The target was an SRPBCC domain-containing protein from Microbacteriaceae, and the sequence used may represent one domain of it. The site lay where a helix meets several strands and their connecting loops, with aromatic and aliphatic side chains bordered by polar and charged ones.

Target sequence: MRLTFSASRTLPASAERVWQLLTEPEQFAVWFGTDQVAVPLDELEMDVRPGGKMRATMRLPGGGEIRWRGVYVEVRAPEFLSMGLSDQPDDDLGVPIEFSLDTVVGGTRLTIVQDRGGFSDEQVERTIAGYGSFLETMDRMLASG

The starting design was a helical minibinder of 76 residues: MSFDDLIKEFDKAGENKRKYKEILKVFEEMVKDNPPRRKAVKAVLDAADGDDLSAEELKKLLELLLFFYQLNNPKQ

This is the structural model for those sequences.
Amino acid sequence: MRLTFSASRTLPASAERVWQLLTEPEQFAVWFGTDQVAVPLDELEMDVRPGGKMRATMRLPGGGEIRWRGVYVEVRAPEFLSMGLSDQPDDDLGVPIEFSLDTVVGGTRLTIVQDRGGFSDEQVERTIAGYGSFLETMDRMLASG
Amino acid sequence: MSFDDLIKEFDKAGENKRKYKEILKVFEEMVKDNPPRRKAVKAVLDAADGDDLSAEELKKLLELLLFFYQLNNPKQ
């Protein structure tokens, strides 16, 4: 049996608008960096289709970088997106992270699901909080525009 | 020290800049097999040593670094 955990938030926008946050590079770059870490557009590539490749760079204070590689696995606009994602030097992208968009009263509930793997409860809680930061940034982006 | 222990130490640090730096030093060693990630962790530590970051800013950056590590943790 495969265990998962999730974080979710109801965003005040249509599924199509929330889909744009997930799939348009200029919007993806803002929330993926949580508004705190630069994600330069000239190093961001997003081929959002099954088997399509993704690359992103995060630039940190002091000149450090985290370089992400991803592969989109399932793409069903505007309701479901999954992708493998890693900054490890090998080719293992892990179990795909899943994004589900459900139309609800008040907008769109975005749910991010990750395989638990061998995570402790503390690791799960930390990861959920991190996804919460992505979701909060998306909410702020929608409120301001 | 395990990554879980590192998270617990972070949660207990209470916006103490010296404790965040100690956590970053341990984390740098944990990620030594990922040289770009090690360099990124080192850059944050160096900025903290140079008084370029408040304790609150360092807390936020460390929270992000710990989260990002879990996005690429190897599967069991």

Nothing here was measured at the bench; every structure and every effect on binding is a computed prediction.

At the start, the binder's first helix lay against target Glu122, Gln123 and Arg126. Its third helix crossed the target's Leu60 to Gly64 segment and reached Asp87, while its fourth presented Phe67, Phe68 and Leu71 to a hydrophobic patch that included target Trp68, Tyr131 and Phe134. Each mutant was made from, and compared with, the best design so far, the incumbent.

The first mutant had asparagine in place of Lys75, in the binder's tail, and the modelled interface was essentially unchanged. The lysine had made no steady contact, and the asparagine formed a hydrogen bond to target Gly118. That bond ran from backbone to backbone, so it made no direct use of the new side chain. The starting design stayed.

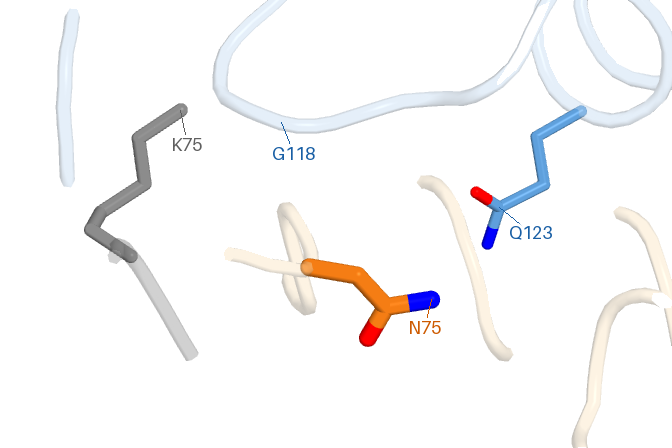
Asparagine in place of binder Lys75 near target Gly118 and Gln123, with the old binder overlaid on the new pose, the old side chain gray, the new one orange and target residues blue. The close-ups each come from a single predicted structure, whose polar contacts are dashed; the text goes by what most predictions agree on, which may be fewer bonds.

With tyrosine in place of Phe3 and aspartate in place of Phe67, the design was a poorer predicted binder. Binder position 3 rested on target Gln123 with either ring. Binder Phe67, however, had covered target Thr127, Gly130, Tyr131 and Phe134, whereas the aspartate kept only Gly130 of these and formed a salt bridge with Arg126. A glycine leaves room on a helix for a flat ring to lie close, and the new ion pair probably could not repay the loss of that packing.

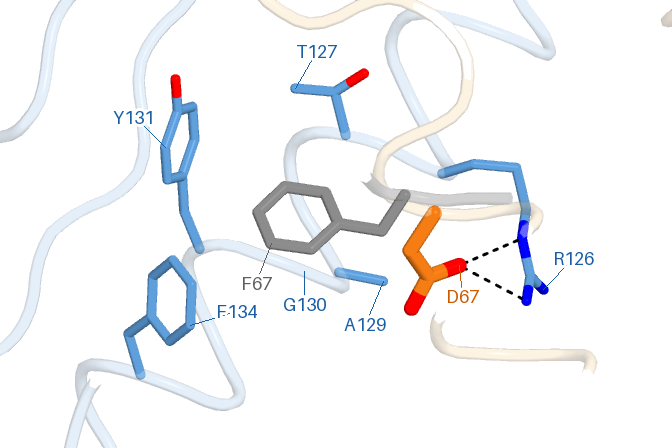
Aspartate in place of binder Phe67, with target Arg126, Thr127, Gly130, Tyr131 and Phe134.

Next came glutamine in place of Lys39, isoleucine in place of Leu61 and methionine in place of Phe68, which together made little predicted difference. Binder Lys39 had only grazed target Gly64, and Ile61 met target Pro61 as the leucine had. Binder Met68 lost target Ile66 but still reached Met58, Trp68 and Phe134, suggesting that a flexible hydrophobic side chain could stand in for the ring. The incumbent remained.

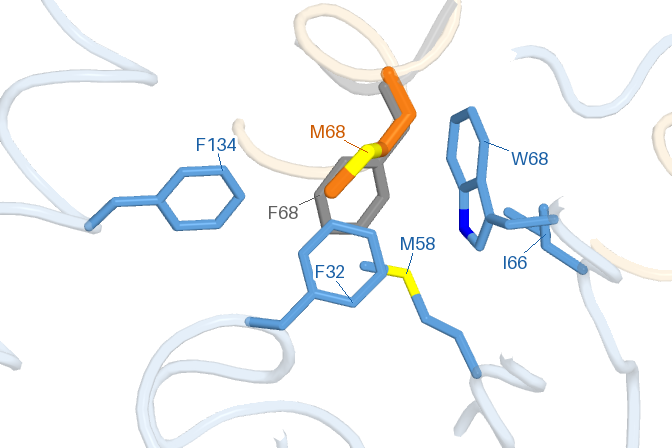
Methionine in place of binder Phe68 among target Phe32, Met58, Ile66, Trp68 and Phe134.

Leucine in place of Ala47, tyrosine in place of Phe67 and tryptophan in place of Gln70 made the modelled interface deteriorate severely. No reliable pose emerged, so there were no new contacts to read. All three enlarged a binder side chain facing the target, near Pro61 or along its helix. Crowding was plausible, but could not be assigned to any one mutation.

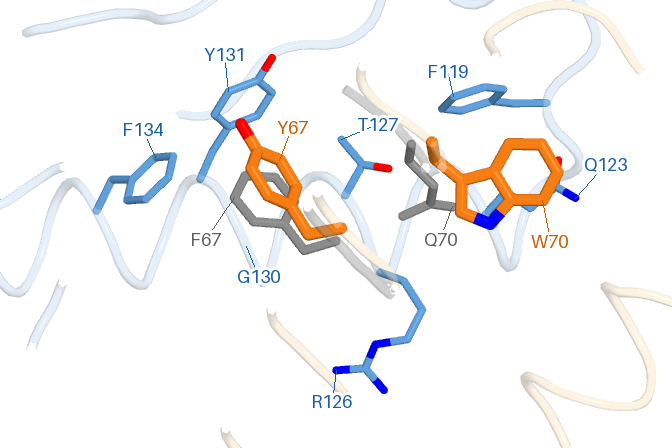
Tyrosine in place of binder Phe67 and tryptophan in place of Gln70, with target Phe119, Gln123, Arg126, Thr127, Tyr131 and Phe134.

A mutant carrying tyrosine in place of Lys39 and glutamate in place of Leu61 was a poorer predicted binder. The tyrosine merely brushed target Gly63. The glutamate kept the contact with target Pro61 and added a hydrogen bond to the backbone of Gly62, but holding a carboxylate against a nonpolar ring may have cost more in lost hydration than that bond returned.

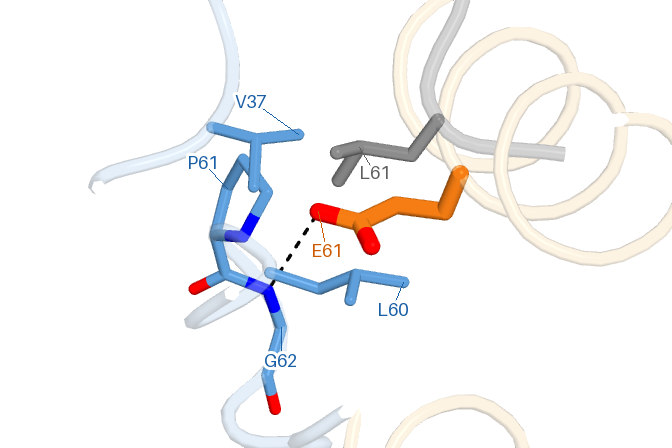
Glutamate in place of binder Leu61 beside target Val37, Leu60, Pro61 and Gly62.

Asparagine in place of Asp11, on its own, improved the modelled interface. The salt bridge from the binder's first helix to target Arg126 became a neutral hydrogen bond. Elsewhere, binder Leu65 settled against target Leu60 and binder Lys75 paired with target Asp92, while binder Leu64 left target Thr34. Removing a negative charge may have suited a site with several acidic residues, including the nearby Glu122, though the local contact alone did not explain the gain. This mutant became the incumbent.

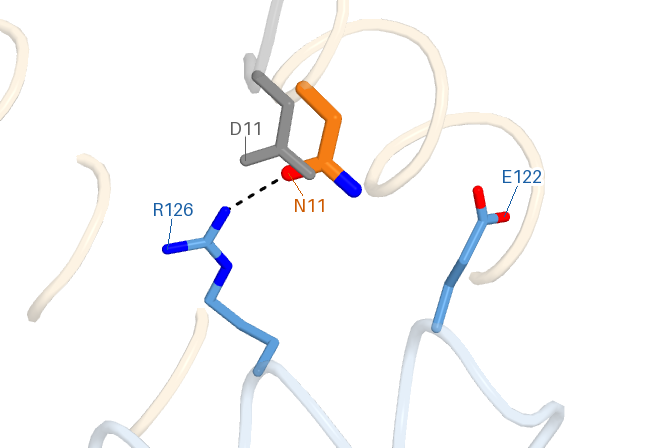
Asparagine in place of binder Asp11, with target Glu122 and Arg126.

Tyrosine in place of Ile7, histidine in place of Lys8 and tyrosine in place of Arg37 were together expected to hurt binding. The pose shifted. Binder positions 7 and 8 both lost target Glu122, and binder Phe10 and Asn11 lost target Arg126. Binder Tyr37 still lay against target Ile66, but offered Asp87 a hydrogen bond instead of a salt bridge. Stripping two basic side chains from beside acidic partners probably contributed.

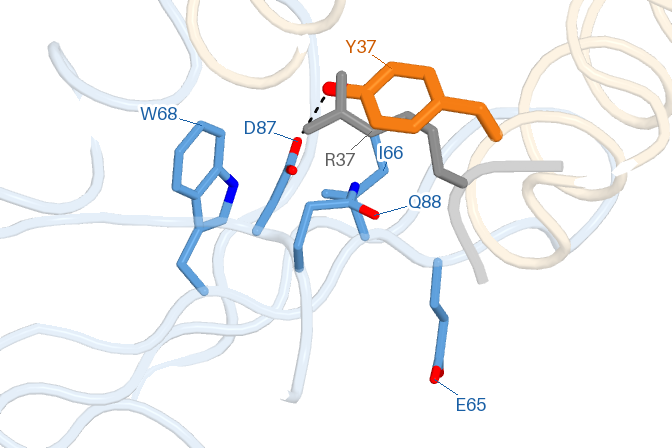
Tyrosine in place of binder Arg37 near target Glu65, Ile66, Trp68, Asp87 and Gln88.

Combining glutamate in place of Arg37, lysine in place of Leu61 and tyrosine in place of Phe68 gave a far poorer predicted binder. The complex could not be placed with confidence. Judging from the old contacts, the mutations set like charges together at target Asp87, put a charge against target Pro61, and brought a hydroxyl into the pocket lined by target Met58, Ile66, Trp68 and Phe134. Any or all could have been responsible.

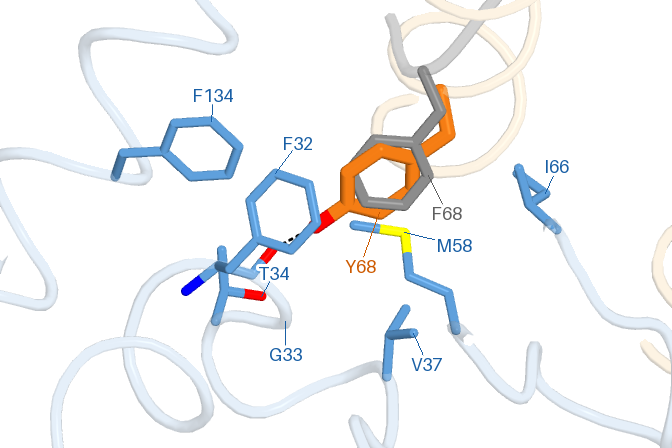
Tyrosine in place of binder Phe68, with target Phe32, Thr34, Val37, Met58, Ile66 and Phe134.

The modelled interface held roughly level with tyrosine in place of Gln70 and glycine in place of Leu71. Binder Leu71 had packed against target Trp68, Leu85, Tyr131 and Phe134, all of which the glycine gave up. The pose moved, laying binder Tyr70 along target Glu122, Gln123 and Arg126 and bringing binder Ala47 and Leu53 onto target Pro61. These contacts may have compensated, so the result did not show that the leucine was dispensable in the old pose. Neither mutation was kept.

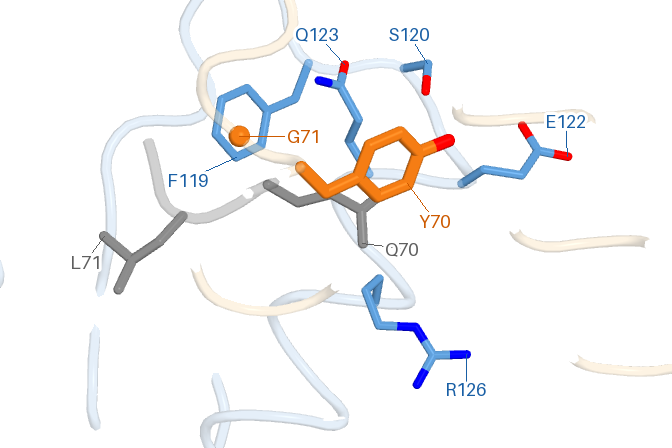
Tyrosine in place of binder Gln70 and glycine in place of Leu71 near target Phe119, Glu122, Gln123 and Arg126, with the old binder overlaid on the new pose.

Alanine in place of Asp4 and methionine in place of Gln70 produced a better predicted binder. Binder Asp4 had hydrogen-bonded to target Ser120 but sat close to the like-charged Glu122, and alanine removed both interactions. Binder Met70 gave up the glutamine's hydrogen bonds to target Gln123 and Thr127, kept its backbone bond to Gln114, and packed against Phe119, Gln123 and Arg126. Relief of repulsion and better nonpolar packing were both reasonable explanations, and the pair went forward together.

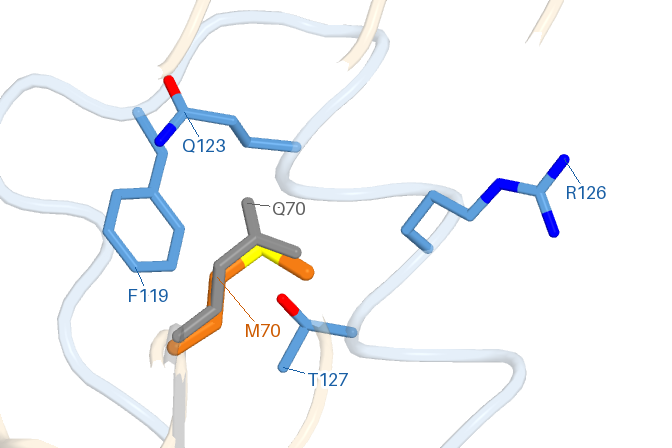
Methionine in place of binder Gln70 against target Phe119, Gln123, Arg126 and Thr127.

The modelled interface deteriorated with glutamate in place of Phe3 and alanine in place of Leu64. Binder Glu3 traded packing on target Gln123 for a hydrogen bond, and Ala64 still touched target Gln36. Binder Asn34 also lost its hydrogen bonds to target Asp87, turning to Gln88. The mutant had shed nonpolar surface and returned an acid to the first helix, but the contacts did not single out a cause.

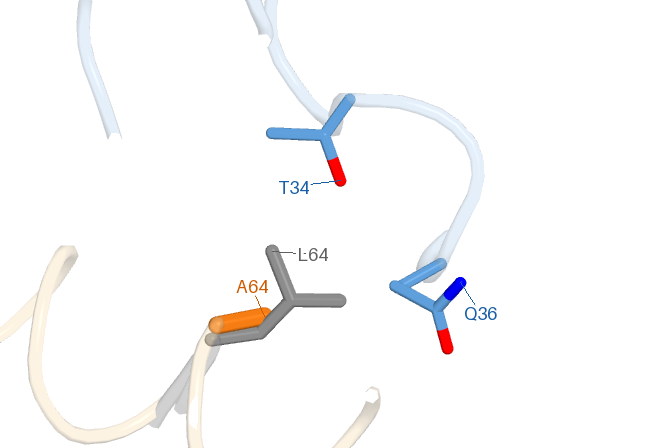
Alanine in place of binder Leu64, with target Thr34 and Gln36.

Arginine in place of Lys8, glutamine in place of Leu66 and serine in place of Asn72 were jointly expected to help. Binder Arg8 added a salt bridge to its packing on target Glu122. Binder Leu66 had lacked a steady partner, whereas the glutamine lay against target Arg126 and hydrogen-bonded to it, as binder Glu63 lost its salt bridge there. The smaller Ser72 gave up bonds to target Asp87 but fitted against Trp68 and bonded to Ser86 and Gln88. No mutant separated their contributions, and all three entered the incumbent.

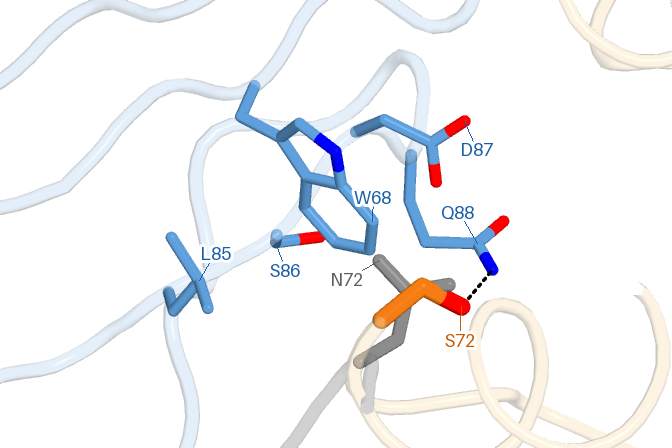
Serine in place of binder Asn72 beside target Trp68, Ser86, Asp87 and Gln88.

Aspartate in place of Asn34, together with asparagine in place of Lys75, made a poorer predicted binder. Binder position 34 exchanged the backbone of target Asp87 and the ring of Pro89 for a hydrogen bond to Gln88. Binder Lys75 now had salt bridges to lose, with target Asp90 and Asp92, which may be why a mutation that was harmless earlier could have mattered here. Both changes made the binder more negative opposite an acidic loop.

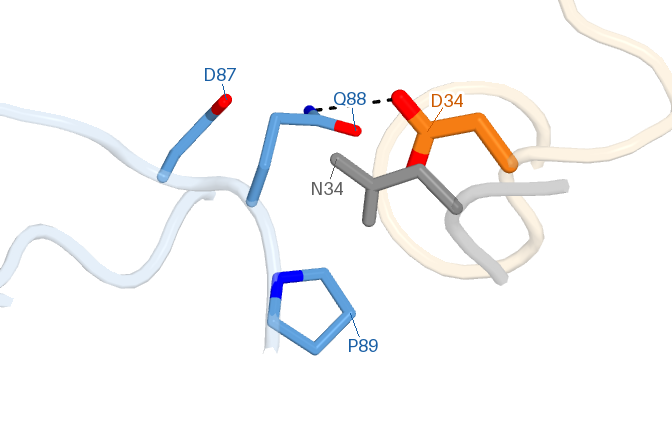
Aspartate in place of binder Asn34 near target Asp87, Gln88 and Pro89.

Isoleucine in place of Phe10, isoleucine in place of Leu61 and glutamate in place of Leu65 were expected to hurt as a set. Binder Ile10 scarcely reached target Arg126, on which the ring had rested, and Ile61 lost steady contact with target Pro61. Binder Glu65 stayed against target Leu60, leaving a charge on a nonpolar surface. Since Ile61 had been tolerated in an earlier combination, the other two were the likelier causes.

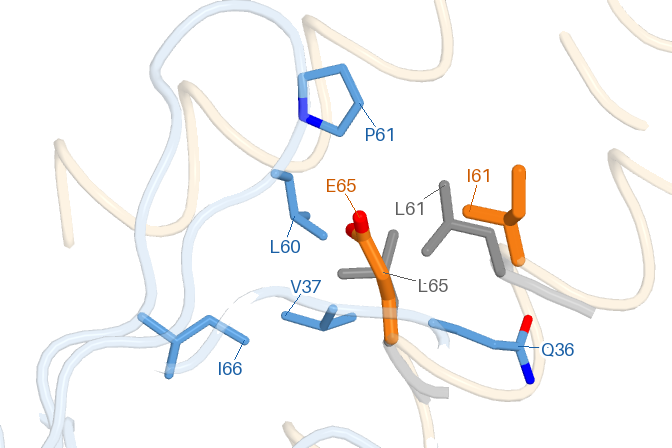
Isoleucine in place of binder Leu61 and glutamate in place of Leu65, with target Gln36, Val37, Leu60, Pro61 and Ile66.

With glutamine in place of Phe10, glutamine in place of Pro36 and leucine in place of Met70, the modelled interface deteriorated sharply. Binder Gln10 hardly met target Arg126, and binder Asn11 lost its hydrogen bond to that arginine. Binder Leu70 kept target Phe119 and Gln123 and reached Arg126, but lost Thr127 and the backbone bond to Gln114. Binder Gln36 gained contacts with target Ile66, Arg67 and Asp87, evidently without offsetting the losses.

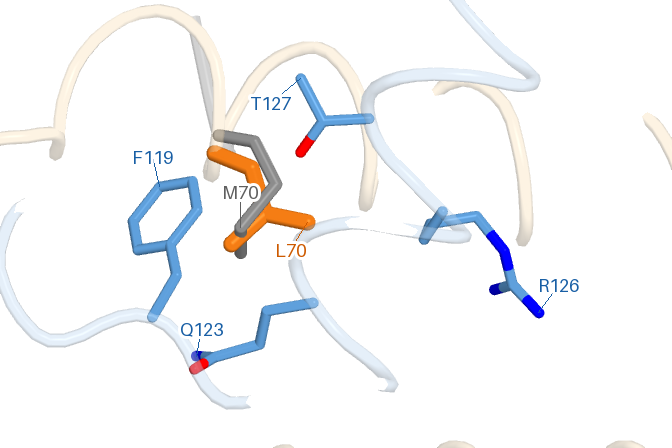
Leucine in place of binder Met70, with target Phe119, Gln123, Arg126 and Thr127.

Glutamine in place of Pro36 alone left predicted binding about where it was, and was not adopted. The proline had skimmed target Glu65, and the glutamine only skimmed Glu65 and Arg67. This pointed to binder positions 10 and 70, singly or in combination with the other changes, as the source of the preceding decline.

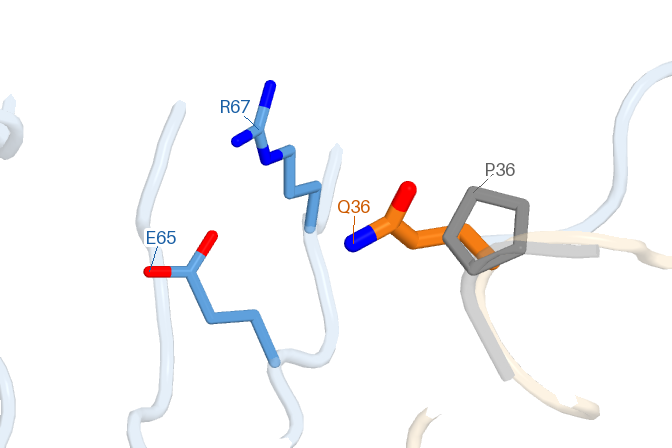
Glutamine in place of binder Pro36 near target Glu65 and Arg67.

The best design overall therefore carried Ala4, Arg8, Asn11, Gln66, Met70 and Ser72. It was a far better predicted binder than the start, with a confidently modelled interface.

Final sequence: MSFADLIREFNKAGENKRKYKEILKVFEEMVKDNPPRRKAVKAVLDAADGDDLSAEELKKLLELLQFFYMLSNPKQ

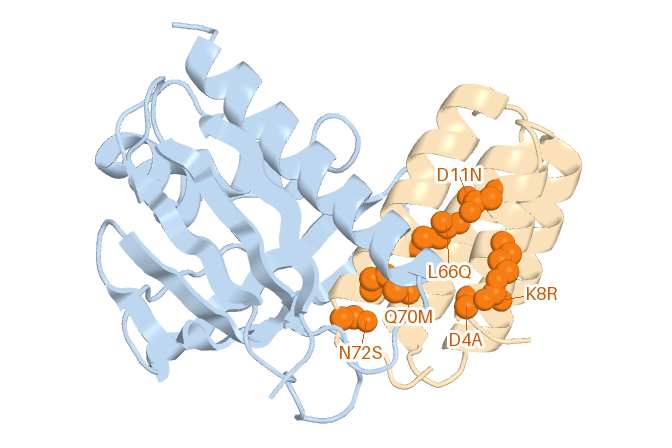
The whole final complex, with the target pale blue, the binder pale orange and side chains that differ from the start as orange spheres.

The predictions favored a hydrophobic center on the binder's fourth helix: phenylalanine at 67 over target Gly130 and Tyr131, phenylalanine or perhaps methionine at 68 against target Met58 and Trp68, and methionine at 70 beside target Phe119. Leu71 completed this center in the final pose, although a shifted pose managed without it. Binder positions 61 and 65 were best left aliphatic against target Pro61 and Leu60.

Around that center, the models preferred binder Phe10 resting on target Arg126, with neutral amides at 11 and 66 bonding to it, and small residues at 4 and 72. They also favored basic side chains facing the target's acids, with Arg8 at Glu122, Arg37 at Asp87 and Lys75 at Asp90 and Asp92, and a neutral Asn34 beside that acidic loop. The changes to avoid, by these predictions, were added acids, charges on the nonpolar contacts, loss of the ring at binder position 10 or 67, and several enlargements at once on the binding face. Among the gains, only Asn11 was tested alone, so the other preferences rested on mutations made in combination.